# Mutations of a minibinder against a Piromyces HMG box protein

Target, an HMG box domain-containing protein from Piromyces sp.: MSSFQKRRRTPKHPSQPKHPSSAFLFYLREVRSGYVAQHPTKSLGFISKLISKAWKELSDEEKAIYVKKSEEDKIRYNNEKKIWEEEMAKKKNNSNC

Starting minibinder, 63 residues: PPNFSPEQMYYFEEMKRVYRKLDPDLSDAEIDDIAEVNVEVLMEMPHFAEDMEQFLDILRAYL

Folding the sequences together gives this model.
């Protein structure tokens, strides 16, 4: 009897930065429209499977482009997180009005 | 349904629910295979749950 109950993550906060995307997500976003165009009669599930398998077959050199994008997105996230944390700290310091 | 962790199984089932809505003519075996492949790719990534949520959001946009 499997009873894993993952609590859903809290709803988005309006100012909270979006989590970074991994290399595969950058690949998916870049290639999806081309796969859809090349397979106009195929289901979205079939296309999703093709893209996932194509990712697995990429060489490390071919993946490196998307790994770099993911590393750059981590830097973006860390910078936005600093700003967001500074905004939260301001709320604490303004309690004396 | 291989050796998925409870979190991986949760997202495997969520992916299947979404694909059944997107692709109602696919068999259960086809949906299982598609969702399994999607989970296997993302389980190798450093942010599995966040990536799965983003992937689900992409798919749900087609509903």
């Amino acid at each position: 009897m499997s009873s894993f109950q993952k609590r859903r993550r809290t709803p988005k906060h309006p100012s909270q930065p979006k989590h970074p995307s991994s290399a595969f997500l950058f690949y998916l976003r870049e290639v999806r429209s081309g796969y859809v165009a090349q397979h106009p009669t195929k289901s979205l599930g079939f296309i999703s499977k093709l893209i996932s398998k194509a990712w697995k077959e990429l060489s490390d050199e071919e993946k490196a482009i998307y790994v770099k994008k993911s590393e750059e997105d981590k830097i973006r996230y860390n910078n936005e997180k600093k700003i967001w944390e500074e905004e939260m700290a301001k709320k604490k310091n303004n309690s004396n009005c | 349904p291989p050796n998925f962790s409870p979190e991986q199984m949760y997202y495997f089932e969520e992916m299947k629910r979404v694909y059944r809505k997107l692709d109602p003519d696919l068999s259960d075996a086809e949906i299982d295979d598609i969702a399994e492949v999607n989970v296997e790719v993302l389980m190798e990534m450093p942010h599995f749950a966040e990536d799965m949520e983003q992937f689900l959001d992409i798919l749900r946009a087609y509903l």

The target site comprised a loop (His19–Ser22), a helical stretch bearing Phe24, Leu25, Leu28, Arg29 and Arg32, and a mostly helical segment from Ser43 to Lys56. All structures and binding effects were computed, and none was tested experimentally. Each trial mutated the reference, the best design so far, which was replaced only when predicted binding improved.

## Trial 1: p.Leu26His and p.Asp51Ser

Binder loop residue Leu26 grazed target Ser43, while Asp51 (helix 3) hydrogen-bonded to target Ser22 and touched Leu25. Set against the reference, the variant was indistinguishable in predicted binding. His26 bonded to target Ser43, and Ser51 kept only the bond to the Ser22 side chain. That bond may have sufficed, or the mutations offset each other.

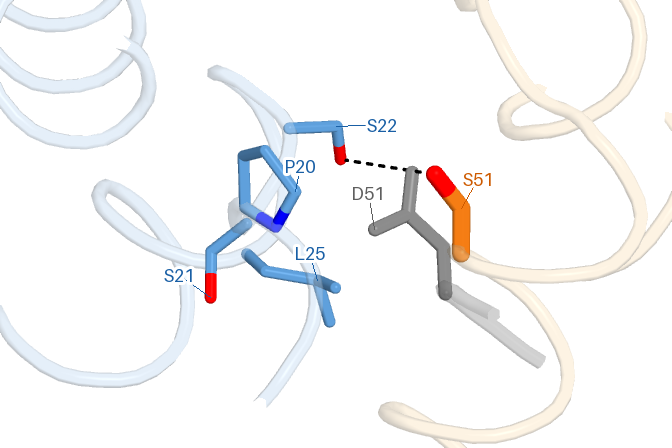
Binder p.Asp51Ser (old side chain gray, new orange) beside target Ser21, Ser22 and Leu25 (blue). Each close-up shows one of several predicted models, with close polar atoms joined by dashes; some don't hold up in repeat predictions, and the text doesn't count them.

## Trial 2: p.Glu7Trp and p.Glu40Leu

Binder Glu7 (helix 1) had no stable contact; Glu40 (helix 2) formed a salt bridge with target Lys56. According to the prediction, the variant bound far worse than the reference. Neither new residue engaged the target. The bridge was lost, but exposing hydrophobic side chains may have mattered more.

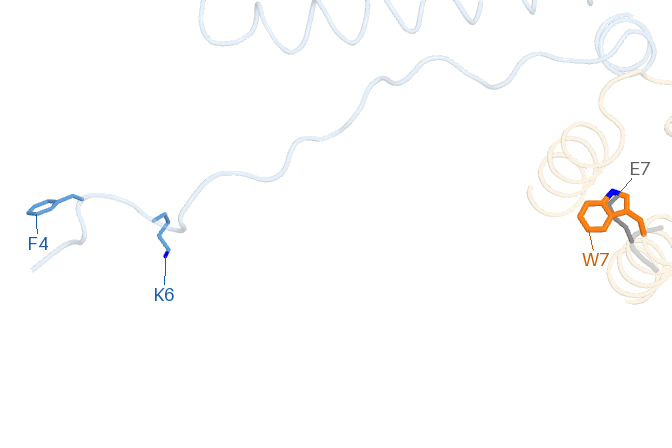
Binder p.Glu7Trp with target Phe4 and Lys6.

## Trial 3: p.Asp33Glu and p.Asn38Asp

In binder helix 2, Asp33 paired with target Lys49, and Asn38 hydrogen-bonded to target Ser48 and Ser52. The variant was a weaker predicted binder than the reference. Glu33 kept the salt bridge, but Asp38 bonded only to Ser52, and binder Val37 left Lys49. Losing the amide's hydrogen-bond donor may have contributed.

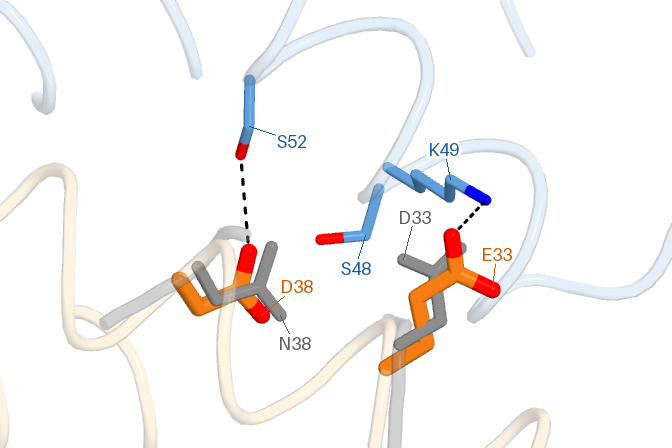
Binder p.Asn38Asp and p.Asp33Glu with target Ser48, Lys49 and Ser52.

## Trial 4: p.Glu7Trp and p.Tyr10Trp

In binder helix 1, Glu7 lacked a partner and Tyr10 rested against target Lys6. This form performed worse than the reference in the model. Neither tryptophan held a target contact, so their bulk apparently brought nothing in return.

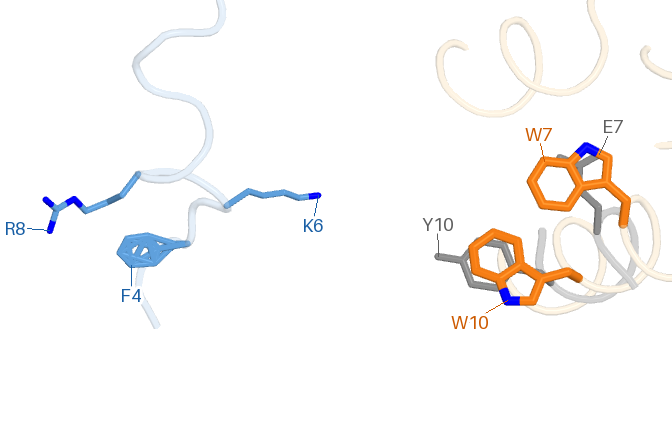
Binder p.Tyr10Trp and p.Glu7Trp with target Phe4, Lys6 and Arg8.

## Trial 5: p.Ile34His and p.Phe55Tyr

Binder Ile34 (helix 2) lay against target Gly45 and Lys49, and Phe55 (helix 3) against target Phe24 and Leu28. Computed binding was inferior to that of the reference. His34 retained only Gly45; Tyr55 kept Leu28 and bonded to target Ser48. Binder Asp23 and Asn38 lost hydrogen bonds, suggesting that added polarity unsettled the interface.

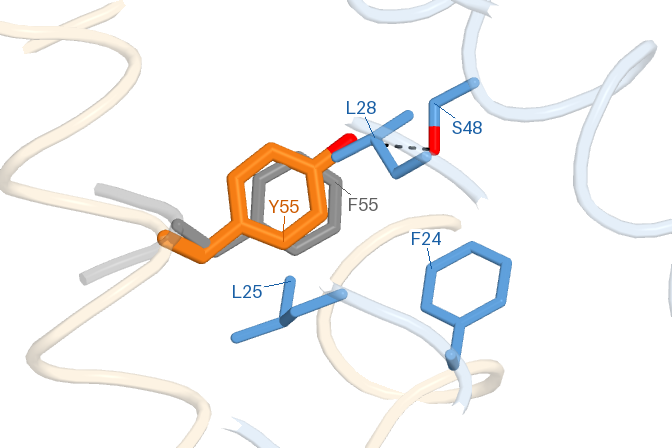
Binder p.Phe55Tyr with target Phe24, Leu28 and Ser48.

## Trial 6: p.Asp51Asn and p.Gln54Val

In binder helix 3, Asp51 and Gln54 hydrogen-bonded to target Ser22 and Ser21, respectively, and both touched Leu25. The variant was predicted to bind worse than the reference. Asn51 kept the Ser22 backbone bond, and Val54 met target His19 and Leu25. Losing the bonds to both serine side chains was a plausible cause.

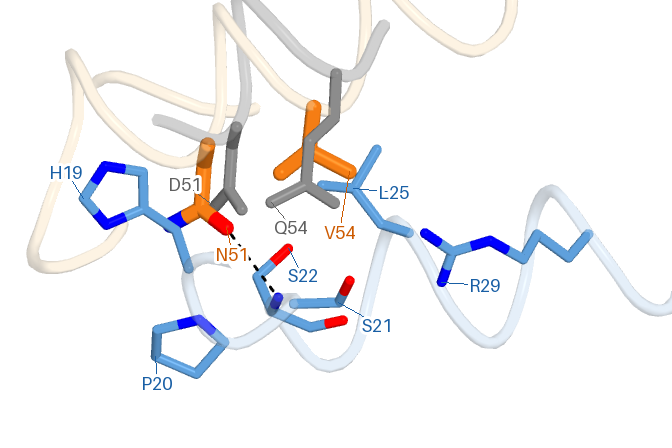
Binder p.Gln54Val and p.Asp51Asn with target His19, Ser21, Ser22 and Leu25.

## Trial 7: p.Leu42Trp and p.His47Val

Binder Leu42 (helix 2) contacted target Phe24, and loop residue His47 brushed target Lys74. The variant was a far weaker predicted binder than the reference. It could not be placed reliably on the target; tryptophan was perhaps too large beside Phe24.

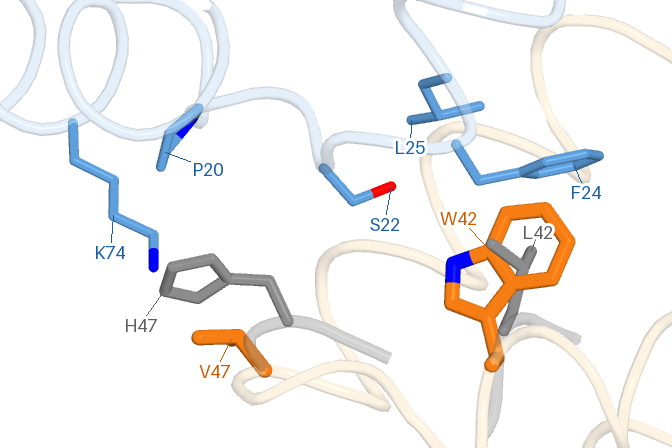
Binder p.Leu42Trp and p.His47Val with target Phe24 and Lys74.

## Trial 8: p.Asp23Thr and p.Ile34Tyr

Binder loop residue Asp23 hydrogen-bonded to the target backbone at Leu44 and Gly45; binder Ile34 touched target Gly45 and Lys49. In the model, this form performed worse than the reference. Thr23 lost both bonds, Tyr34 additionally reached target Phe46, and binder Tyr19 and Asn38 stopped bonding to target Ser48. The extra packing seemingly could not repay these losses.

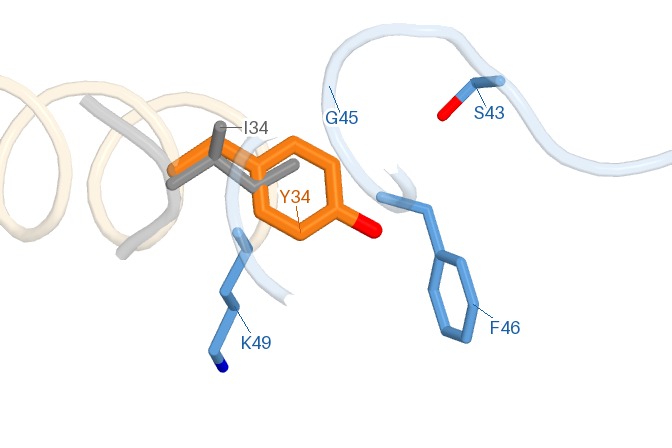
Binder p.Ile34Tyr with target Gly45, Phe46 and Lys49.

## Trial 9: p.Tyr10Phe and p.Val41Thr

Binder Tyr10 touched target Lys6, and Val41 (helix 2) sat among target Phe24, Ser52 and Lys56. Predicted binding was indistinguishable from that of the reference. Thr41, similar in shape to valine, kept Phe24 and Ser52. The Lys6 contact and binder Glu40's salt bridge disappeared, suggesting that neither was essential.

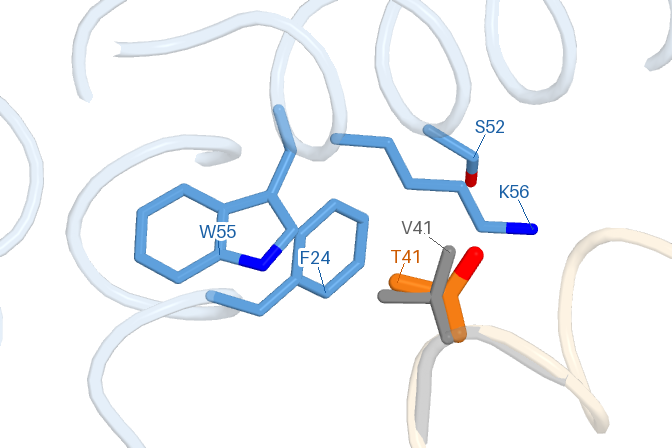
Binder p.Val41Thr with target Phe24, Ser52 and Lys56.

## Trial 10: p.Glu50Thr and p.Phe55Gln

In binder helix 3, Glu50 lay against target His19, and Phe55 against target Phe24 and Leu28. According to the prediction, the variant bound far worse than the reference. No dependable binding mode emerged, possibly because polar glutamine suited the hydrophobic patch poorly.

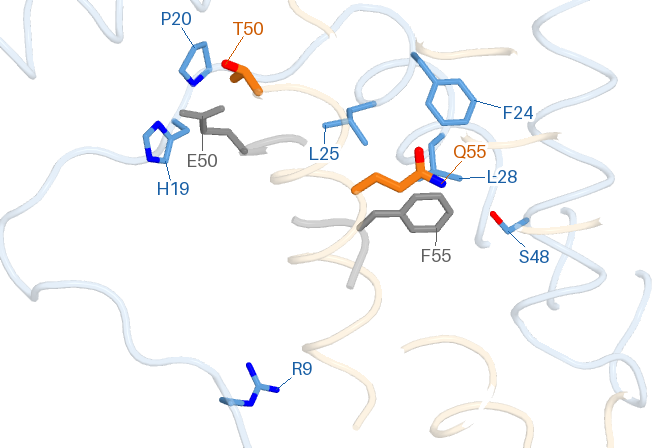
Binder p.Phe55Gln and p.Glu50Thr with target His19, Phe24 and Leu28.

## Trial 11: p.Tyr19Phe and p.Val37Phe

Binder Tyr19 (helix 1) covered target Gly45 and Ser48, bonding to the latter; Val37 (helix 2) touched target Lys49 and Lys53. The variant was a weaker predicted binder than the reference. Phe19 kept its packing without the bond, and Phe37 spread onto target Ser52 and Lys56. Binder Asn38, Glu40 and Phe55 lost contacts, possibly through crowding.

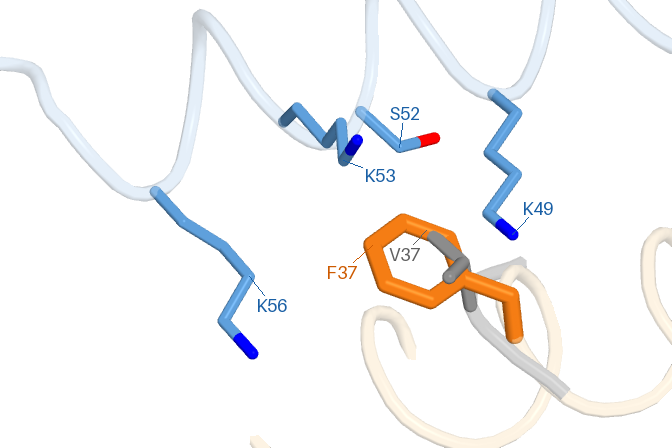
Binder p.Val37Phe with target Lys49, Ser52, Lys53 and Lys56.

## Trial 12: p.Tyr10Phe and p.Glu14His

In binder helix 1, Tyr10 contacted target Lys6, while Glu14 had no lasting partner. The modelled form performed on a par with the reference. Neither new residue engaged the target, suggesting peripheral positions, although binder Ile58 and Leu59 gained contacts with target Leu28 and Leu44, respectively.

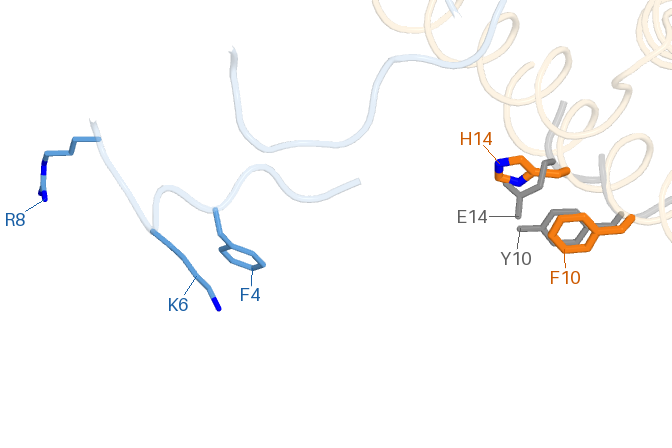
Binder p.Tyr10Phe and p.Glu14His with target Phe4, Lys6 and Arg8.

## Trial 13: p.Tyr10Gln and p.Phe55Val

Binder Tyr10 met target Lys6, and Phe55 met target Phe24 and Leu28. Compared with the reference, computed binding was inferior. Gln10 disengaged, Val55 reached only target Leu25, and binder Asn38 lost both serine bonds. Valine was probably too small to replace the ring.

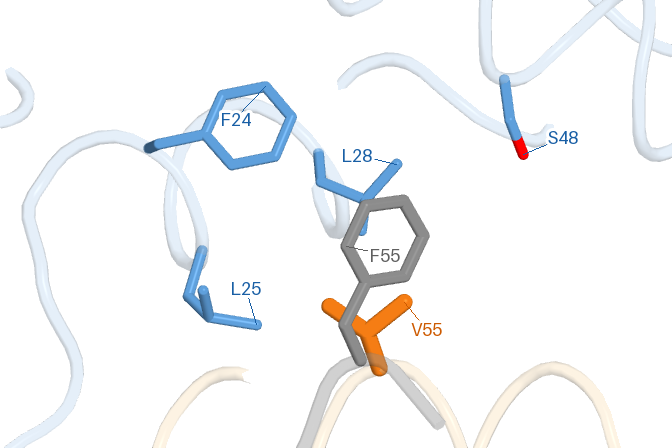
Binder p.Phe55Val with target Phe24, Leu25 and Leu28.

## Trial 14: p.Glu7Pro and p.Leu42Asp

Binder Glu7 made no persistent contact, whereas Leu42 leaned on target Phe24. The variant was predicted to bind far worse than the reference. Its placement was uncertain. Charge beside Phe24, or proline distorting helix 1, could have been responsible.

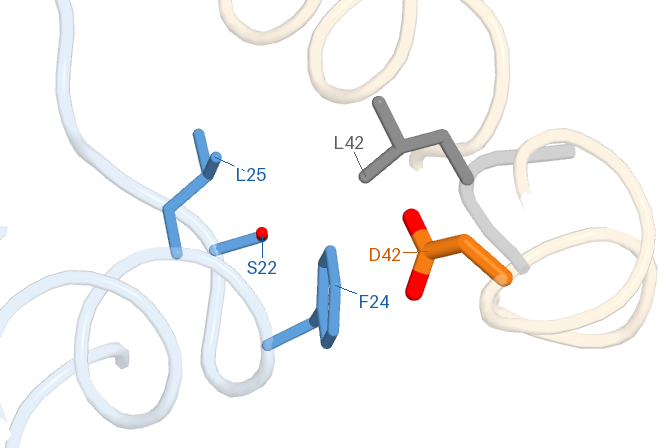
Binder p.Leu42Asp with target Ser22, Phe24 and Leu25.

## Trial 15: p.Tyr19Asn and p.Pro46Val

Binder Tyr19 covered target Gly45 and Ser48; binder loop residue Pro46 had no stable contact. The variant was a far weaker predicted binder than the reference. No reliable complex emerged, perhaps reflecting lost aromatic packing or a loosened loop.

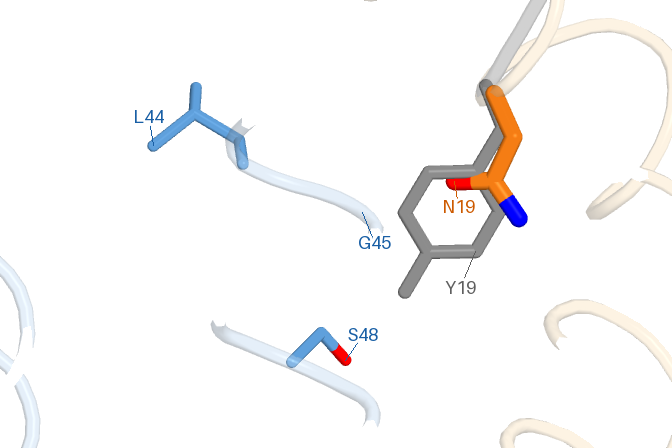
Binder p.Tyr19Asn, superimposed on the reference pose, with target Leu44, Gly45 and Ser48.

## Trial 16: p.Tyr19Trp and p.Tyr62Asp

Binder Tyr19 lay over target Gly45 and bonded to Ser48; Tyr62 (helix 3) bonded to target Arg32 and touched Leu44. This form performed better in the model and became the reference. Trp19 lacked the hydrogen bond but extended its packing to target Leu44. Asp62 formed a salt bridge with Arg32, which binder Ile58 now also touched. The larger ring, the charge pairing or both may have helped.

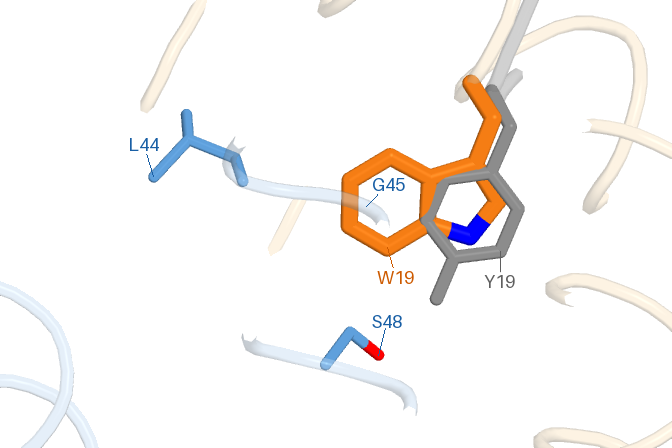
Binder p.Tyr19Trp with target Leu44, Gly45 and Ser48.

## Trial 17: p.Leu26Ala and p.Met52Ala

Binder Leu26 skimmed target Ser43, and binder Met52 (helix 3) had no lasting target contact. Set against the reference, predicted binding was superior, and both mutations were carried forward. Neither alanine engaged the target. Binder Met45 gained target Phe24, while binder Asp23, Val37 and Asn38 lost contacts with target Leu44, Lys53 and Ser52, respectively. These contacts did not readily explain the gain.

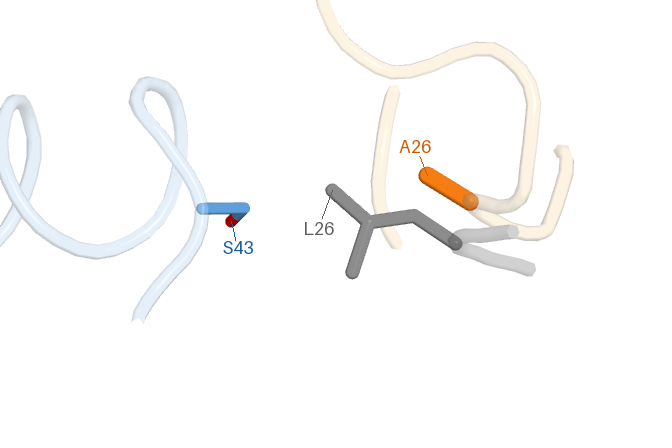
Binder p.Leu26Ala with target Ser43.

## Trial 18: p.Asn38Leu and p.Glu44Gln

In binder helix 2, Asn38 hydrogen-bonded to target Ser48, and Glu44 grazed target Lys56. According to the prediction, the variant bound far worse than the reference. Leu38 touched target Phe24 and Ser52, Gln44 held no contact, and binder Trp19 and Asp23 lost target Leu44 and Gly45, respectively. Hydrophobic packing apparently could not replace the Ser48 bond.

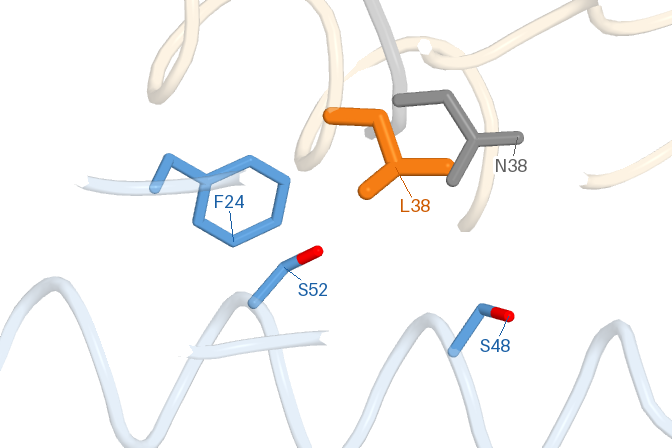
Binder p.Asn38Leu with target Phe24, Ser48 and Ser52.

## Final design: p.Tyr19Trp, p.Leu26Ala, p.Met52Ala and p.Tyr62Asp

The best design came from trial 17. It had a confidently modelled interface and was predicted to bind far better than the starting minibinder.

Final sequence: PPNFSPEQMYYFEEMKRVWRKLDPDASDAEIDDIAEVNVEVLMEMPHFAEDAEQFLDILRADL

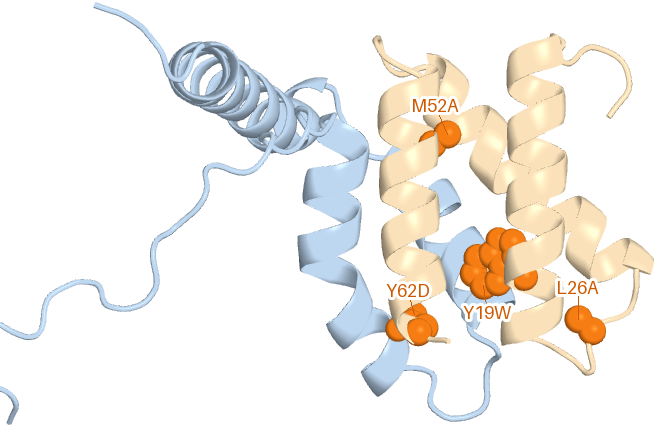
The final complex, with the target pale blue, the binder pale orange and the mutated side chains as orange spheres.

Because mutations came in pairs, preferences at single positions remained inferences. Over target Phe24, Leu25 and Leu28, the predictions favored fitted hydrophobic side chains, binder Leu42 and Phe55, beside a small branched residue at 41. Along target Leu44–Lys49, they favored a large aromatic at binder position 19 and aliphatic residues at 34 and 37.

The preferred polar contacts joined binder Asn38 to target Ser48, binder Asp23 to the target Gly45 backbone, and binder Asp51 and Gln54 to the target His19–Ser22 loop. Acidic residues at binder positions 33 and 62 complemented target Lys49 and Arg32, and alanines at 26 and 52 were favored together.

The predictions disfavored variants with bulk or charge at binder position 42, a small or polar residue at 19 or 55, rings at 34 or 37, no amide at 38, or tryptophan or proline at 7.